Target, a cyclic nucleotide-binding domain-containing protein from Flavobacteriales: MSEIFKRYFQNALPGLTEEKFSLILEKSTLIRLQRKEVICRQGDICTSKIFVSKGLLRNYSTSEDGNEHILQFVNEMSWTTDPESFYNNTSSKLTIEALEPSEIFAFNLNDFNQLRDEIPTLSIFIEELLTRKSMEINNRLLVNISSTPEDKYLHFVKNHPDLLSRVPLHMIASYLGMSRETLSRVRRQILKTV

Starting binder, a nanobody: DVQLVESGGGLVQAGGSLRLSCAASGFTFEKIRLYWGRQAPGKGREWVSGISWSGGKTAYAKSVKGRFTISRDNAKNTLYLQMNNLKPEDTALYYCARQNPSRVNKWYWGQGTQVTVSS

Structure prediction before any mutation:
Amino acid sequence: MSEIFKRYFQNALPGLTEEKFSLILEKSTLIRLQRKEVICRQGDICTSKIFVSKGLLRNYSTSEDGNEHILQFVNEMSWTTDPESFYNNTSSKLTIEALEPSEIFAFNLNDFNQLRDEIPTLSIFIEELLTRKSMEINNRLLVNISSTPEDKYLHFVKNHPDLLSRVPLHMIASYLGMSRETLSRVRRQILKTV
Amino acid sequence: DVQLVESGGGLVQAGGSLRLSCAASGFTFEKIRLYWGRQAPGKGREWVSGISWSGGKTAYAKSVKGRFTISRDNAKNTLYLQMNNLKPEDTALYYCARQNPSRVNKWYWGQGTQVTVSS
Repeated sequence: MSEIFKRYFQNALPGLTEEKFSLILEKSTLIRLQRKEVICRQGDICTSKIFVSKGLLRNYSTSEDGNEHILQFVNEMSWTTDPESFYNNTSSKLTIEALEPSEIFAFNLNDFNQLRDEIPTLSIFIEELLTRKSMEINNRLLVNISSTPEDKYLHFVKNHPDLLSRVPLHMIASYLGMSRETLSRVRRQILKTV
Repeated sequence: DVQLVESGGGLVQAGGSLRLSCAASGFTFEKIRLYWGRQAPGKGREWVSGISWSGGKTAYAKSVKGRFTISRDNAKNTLYLQMNNLKPEDTALYYCARQNPSRVNKWYWGQGTQVTVSS
């Protein structure tokens, strides 16, 4: 059993009892993924809200020409899903894939809603997480629209310092909306000015 | 940085009422869940009540449910705790608290305001 999963909720939810944590655990499904394994495939219905206790996932969309467009990297202590698919029971626009051996805890919609009803502090916490995620997405969009390649890279390094050694350069380039060649040049230029 | 300053504590007889306030200053108040905690003499900190950023969801410890009401006024950046039917065991230093939105395991606490309930 992942101690990280238990500590995450103990830290996030004041007054969490052993009984209420056992309910969270009971409603979850532990899934171990190898590198390249997929938990939600584009075109299928994404039935899970996912917490990452160990490892690293990515969300990406594959266009008709076969190009992958990366929307998100999801590291330890982070949540992910395809919200449109998960909440509306529609075909997912995203594939969710492990980039390394990973341990995740999956919740279906009904169980997740039941947990929020049974544990009022969880409901309070989820509201804040959704608000913070919305603010993060808006800021990332602003950076991608208005920043130089250099500033995009510096923003990425500041906010995701562990990902440079964990993610191939071409995936980081896709996430930042630039070519791999541009990203390589930017990295060299920044290293020379330090 | 965020500052949290509690007020409204005092001495009150059992059965009485007090209203605590927590004035917040610093970055974004209205996007952050907030809590009250307390610490009785010689004891560890105890969670009391929590409220979502919108005010639409609240939670209470079993020992205070039905007697205490948490609320917030986002326009005034102020958190409140209405405490009714106070008991001697409610005697404690009361703190407001928030979690760091960027670091989930980091909490900020105020200095606290003393509540003393006499029999």

The site is mostly helical, running from the target's Pro120 to Met135, with a neighbouring patch around Asn11, Ala12 and Pro14. At the start, the binder's Arg33 forms a salt bridge with target Glu128, its Ser52 and Ser54 hydrogen-bond to Glu127, and its Tyr35, Trp47 and Trp107 gather around Pro14. Numbering is sequential along each chain, not by an antibody scheme.

All structures and outcomes here are computed rather than measured, with each effect read from how two predicted interfaces compare. Every step modifies the baseline, meaning the best design so far.

Q: What does Arg103Pro do in the binder's CDR3 loop?

A: It scores above the start and becomes the baseline. Neither residue holds a steady contact with the target, so contacts do not explain the gain. Proline may help by restricting the loop's shape.

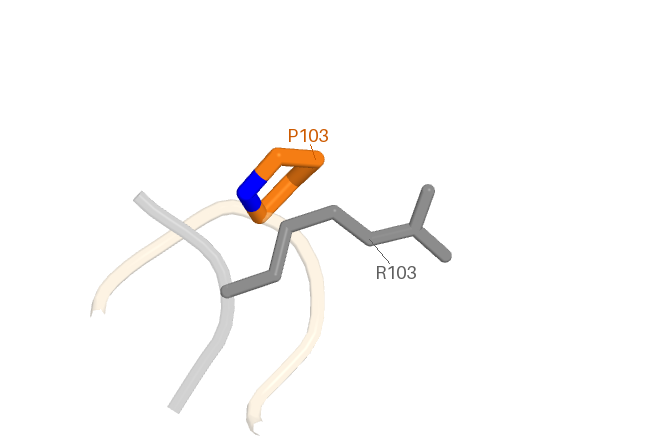
Arg103Pro, with the old side chain gray and the new one orange; target residues, blue in other close-ups, are too distant to be drawn. The close-ups each come from a single predicted structure, whose polar contacts are dashed; a bond that most other predictions lack is treated as absent in the text.

Q: What if Lys57Trp and Thr58Val in CDR2 come together with Asn105His in CDR3?

A: The variant scores far below the baseline and is dropped. Beforehand, Lys57 sits near the target's similarly charged Arg116, Thr58 grazes Pro120 and Ile124, and the backbone of Asn105 hydrogen-bonds to Asn11. Afterwards the binder cannot be placed reliably, and no single change can be blamed.

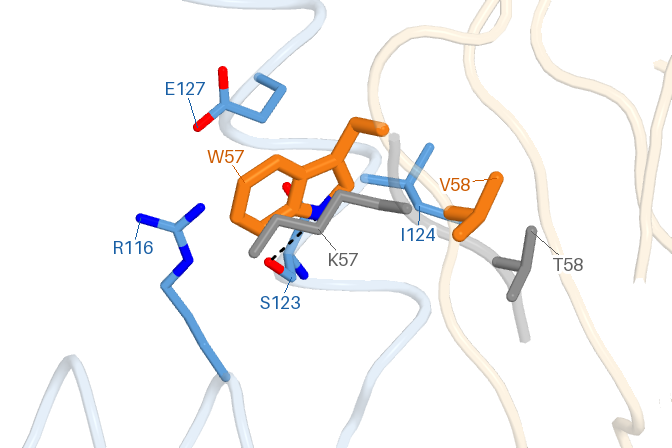
Lys57Trp and Thr58Val beside target Arg116, Ser123, Ile124 and Glu127.

Q: How does Asn105Leu fare alone?

A: It scores about level with the baseline, so Asn105 stays. Leucine keeps the backbone hydrogen bond to target Asn11 and adds packing against Tyr8, Asn11 and Ala12, to no evident benefit.

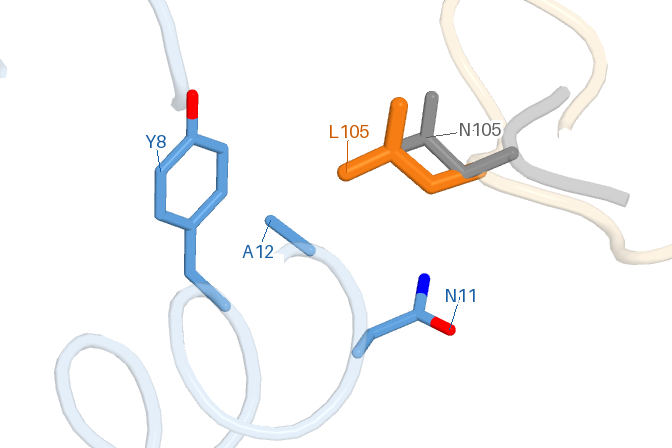
Asn105Leu with target Tyr8, Asn11 and Ala12.

Q: And Val104Pro, next door?

A: This step scores above the baseline and is kept. Valine has no lasting contact, whereas proline nestles against target Tyr8, Asn11, Ala12 and Phe125, and binder Pro101 now meets Glu128. The new packing seems to outweigh the loss of hydrogen bonds from binder Arg33 and Trp107 to the target's backbone.

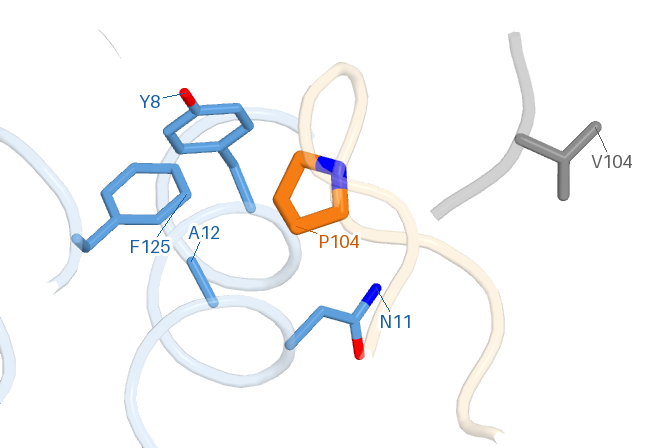
Val104Pro among target Tyr8, Asn11, Ala12 and Phe125, with the old binder laid onto the new pose.

Q: What comes of combining Trp53Asn and Ser54Tyr in CDR2 with Trp107Leu in CDR3?

A: The trio scores below the baseline and is set aside. Asn53 and Tyr54 both touch target Thr131, and Leu107 still covers Pro14. However, the hydrogen bonds from binder positions 52, 53 and 54 to Glu127 disappear, as does the one from 53 to Thr131. Deserting Glu127 may be the cost, though the changes cannot be separated.

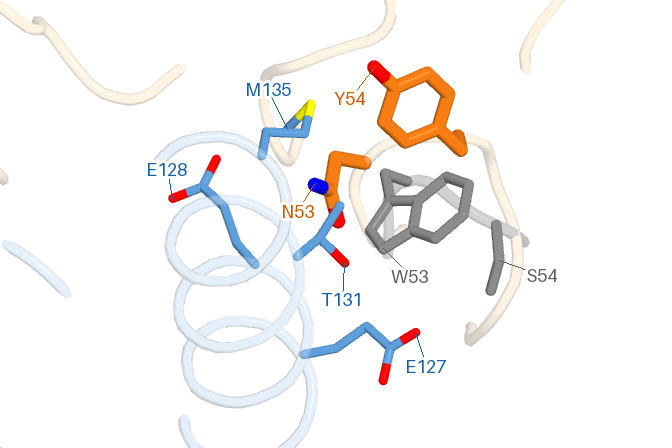
Trp53Asn and Ser54Tyr near target Glu127, Glu128, Thr131 and Met135.

Q: Where does Gln99Trp, in CDR3, land?

A: Far below the baseline, which keeps Gln99. Glutamine hydrogen-bonds to the backbone of target Asn11, while tryptophan only leans on that residue. Binder Pro101 also loses Glu128 and Pro104 loses Tyr8, suggesting that the large ring displaces the loop.

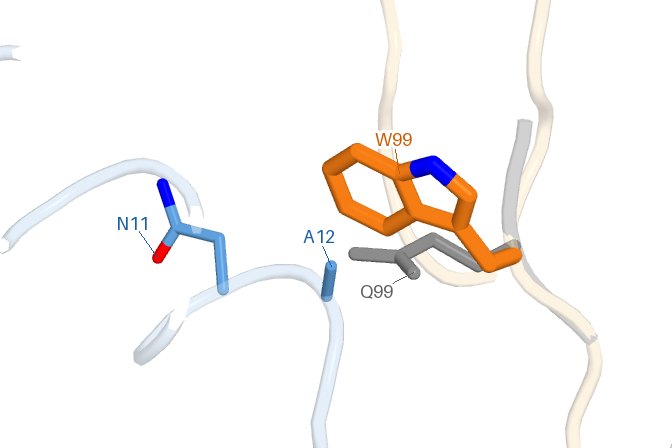
Gln99Trp next to target Asn11 and Ala12.

Q: What happens with Pro104Gly?

A: The design scores far below the baseline, and proline stays. The ring that rests against target Tyr8, Asn11, Ala12 and Phe125 is gone, and no dependable binding arrangement emerges. Glycine probably sacrifices both packing and stiffness.

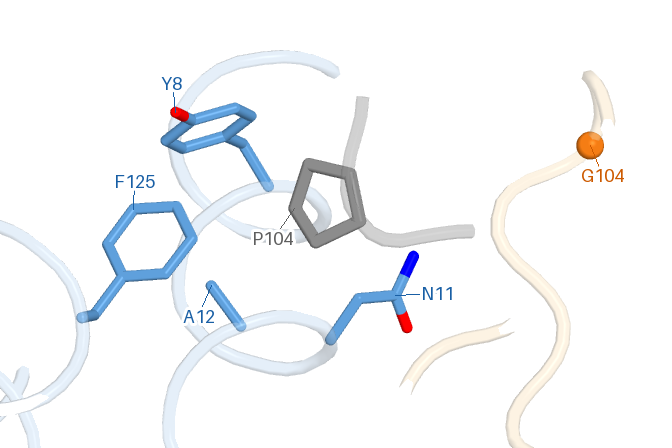
Pro104Gly laid onto the earlier design's pose, with target Tyr8, Asn11, Ala12 and Phe125.

Q: How about Pro101Met, in the same loop?

A: Methionine scores above the baseline and is carried forward. Proline touches target Glu128 and Arg132; methionine keeps both and reaches Phe125 and Leu129 too. A longer nonpolar side chain appears to suit this hydrophobic part of the helix.

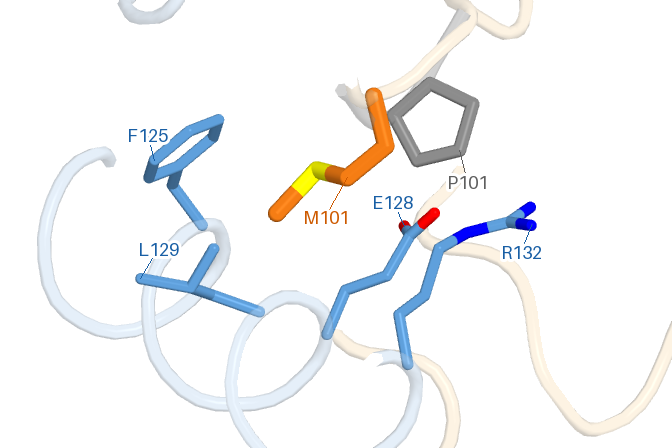
Pro101Met against target Phe125, Glu128, Leu129 and Arg132.

Q: What is the effect of Gly50Leu in CDR2?

A: It scores far below the baseline and is discarded. Glycine lies just within reach of target Ile124, and with leucine the binder's placement becomes uncertain. There may be no room for a bulky side chain.

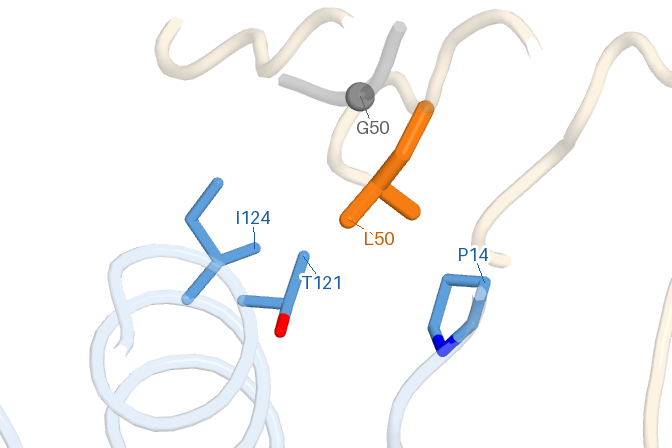
Gly50Leu with target Pro14, Thr121 and Ile124.

Q: How does Trp53Leu compare?

A: It scores below the baseline, so this step is not kept. Tryptophan lies against target Glu127 and Thr131 and hydrogen-bonds to both, while leucine only brushes Glu128 and Thr131. Binder Arg33 and Ser52 also lose Ile124, so a looser local fit is a plausible cause.

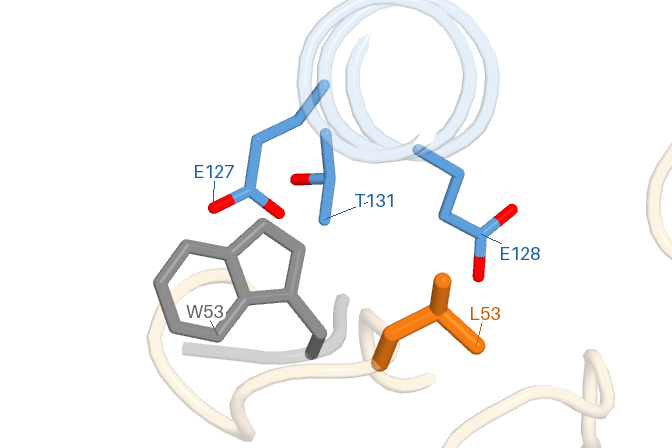
Trp53Leu beside target Glu127, Glu128 and Thr131.

Q: What does Ala59Phe do, further along CDR2?

A: The two designs score about the same, and alanine remains. Either residue contacts target Pro120 and Thr121. Binder Tyr35 gains Thr121 and Ile124 while framework Trp47 loses Thr121, perhaps an even trade.

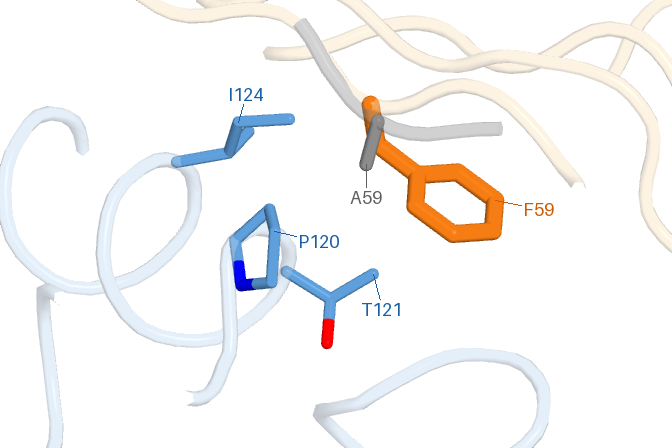
Ala59Phe near target Pro120, Thr121 and Ile124.

Q: Back at position 50, what about Gly50His?

A: Histidine scores far below the baseline, so glycine stays. The faint contact with target Ile124 gives way to a complex that cannot be modelled with confidence. A polar ring fares as leucine does, which points to size as the problem.

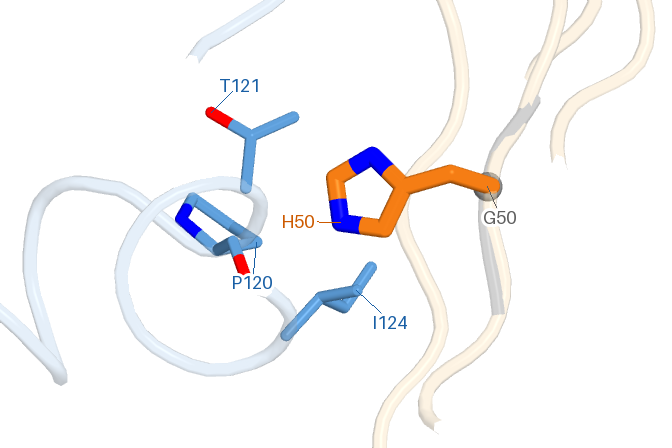
Gly50His laid onto the earlier design's pose, with target Pro120, Thr121 and Ile124.

Q: What results from Trp53Leu, Ser54His and Met101Ile together?

A: The combination scores above the baseline, and all three changes are kept. Leu53 rests against target Glu128 and Thr131 without tryptophan's hydrogen bonds, His54 gives up serine's bonds to Glu127, and Ile101 touches the same residues as methionine. These contacts do not explain the gain. Since Trp53Leu alone scores lower, the benefit presumably comes from one or both of its partners, or from their interplay.

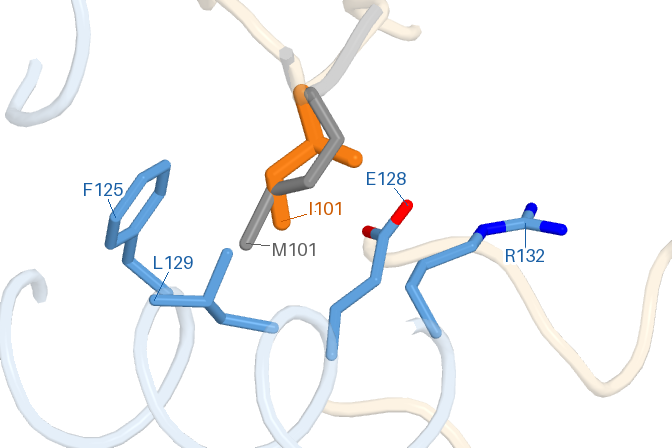
Met101Ile against target Phe125, Glu128, Leu129 and Arg132.

Q: How does CDR2 respond to Ser52Asp?

A: The variant falls far below the baseline and is dropped. Serine touches target Ile124 and hydrogen-bonds to Glu127; with aspartate, no reliable arrangement is found. A negative charge near Glu127 and Glu128 is likely to be repelled.

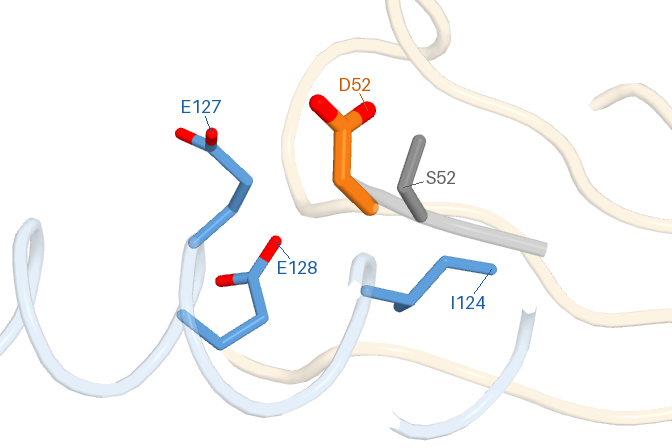
Ser52Asp with target Ile124, Glu127 and Glu128.

Q: What about Lys57Ile on its own?

A: It scores far below the baseline, and lysine stays. Lys57 lies along target Ser123, whereas isoleucine leaves the binder without a convincing position, as does the earlier trio containing Lys57Trp. Lysine's flexibility or charge may matter beside this acidic helix.

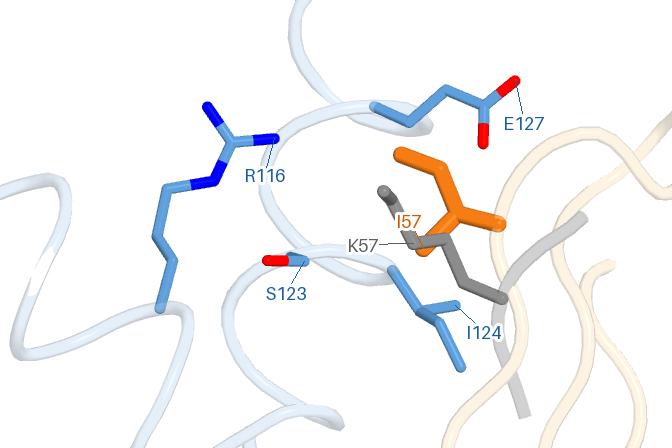
Lys57Ile near target Arg116, Ser123, Ile124 and Glu127.

Q: Where does Ser102Arg, in CDR3, leave the design?

A: Far below the baseline, so serine is retained. Serine skims target Leu129, and arginine finds no stable partner. Binder Ile101 loses Phe125 and Leu129, while Pro103 loses a contact it has by now with Met77. The harm seems to come through these neighbours.

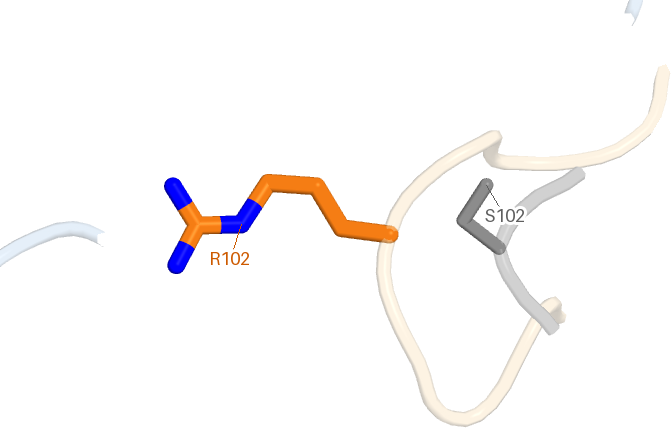
Ser102Arg, with the old binder laid onto the new pose and no target residue near enough to draw.

Q: What does Ile32Leu do in CDR1?

A: Leucine scores far below the baseline and is not adopted. Both residues only graze target Glu128 and Arg132, so the contacts leave this large drop unexplained.

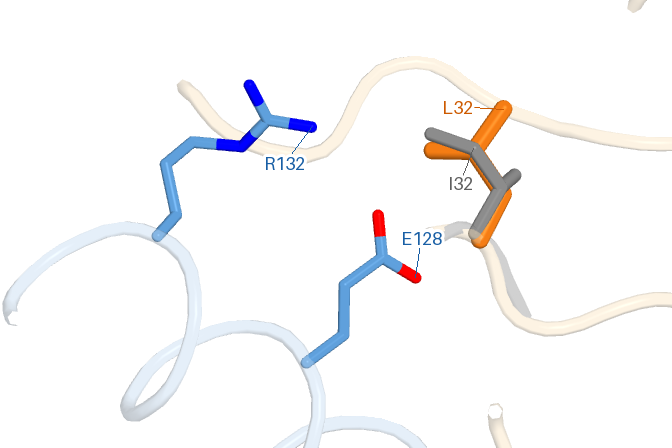
Ile32Leu beside target Glu128 and Arg132.

The best design overall carries Trp53Leu, Ser54His, Pro101Ile, Arg103Pro and Val104Pro. It scores far above the start, and its interface is predicted with confidence.

Its sequence: DVQLVESGGGLVQAGGSLRLSCAASGFTFEKIRLYWGRQAPGKGREWVSGISLHGGKTAYAKSVKGRFTISRDNAKNTLYLQMNNLKPEDTALYYCARQNISPPNKWYWGQGTQVTVSS

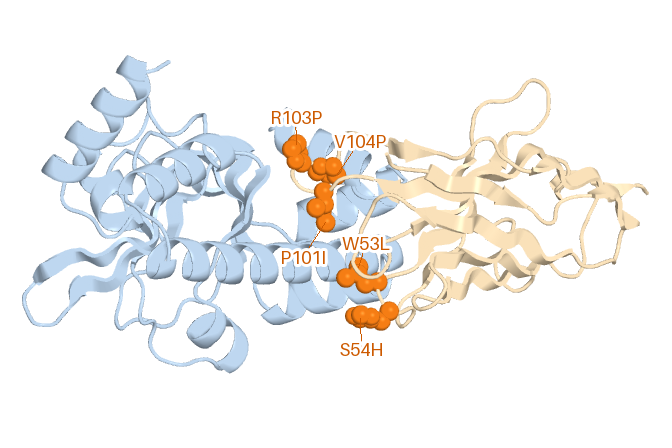
The whole final complex, with the target pale blue, the binder pale orange and side chains that differ from the start as orange spheres.

Against this target, the predictions favor nonpolar packing from CDR3: proline at 104 against target Tyr8, Ala12 and Phe125, proline at 103, and isoleucine or methionine at 101 reaching Phe125 and Leu129. They also favor keeping polar partners, with binder Ser52 bonded to Glu127 and Gln99 to the backbone of Asn11. Binder Arg33 pairs with Glu128, and Tyr35, Trp47 and Trp107 surround Pro14, though none of these four is varied alone. Leu53 and His54 are supported only as a set with Ile101.

In the binder, the predictions disfavor bulk at 50, 99 and 102, a negative charge at 52, glycine at 104, and the tested replacements of Lys57 and Ile32. Extra hydrophobic surface at 59 or 105 brings no predicted advantage.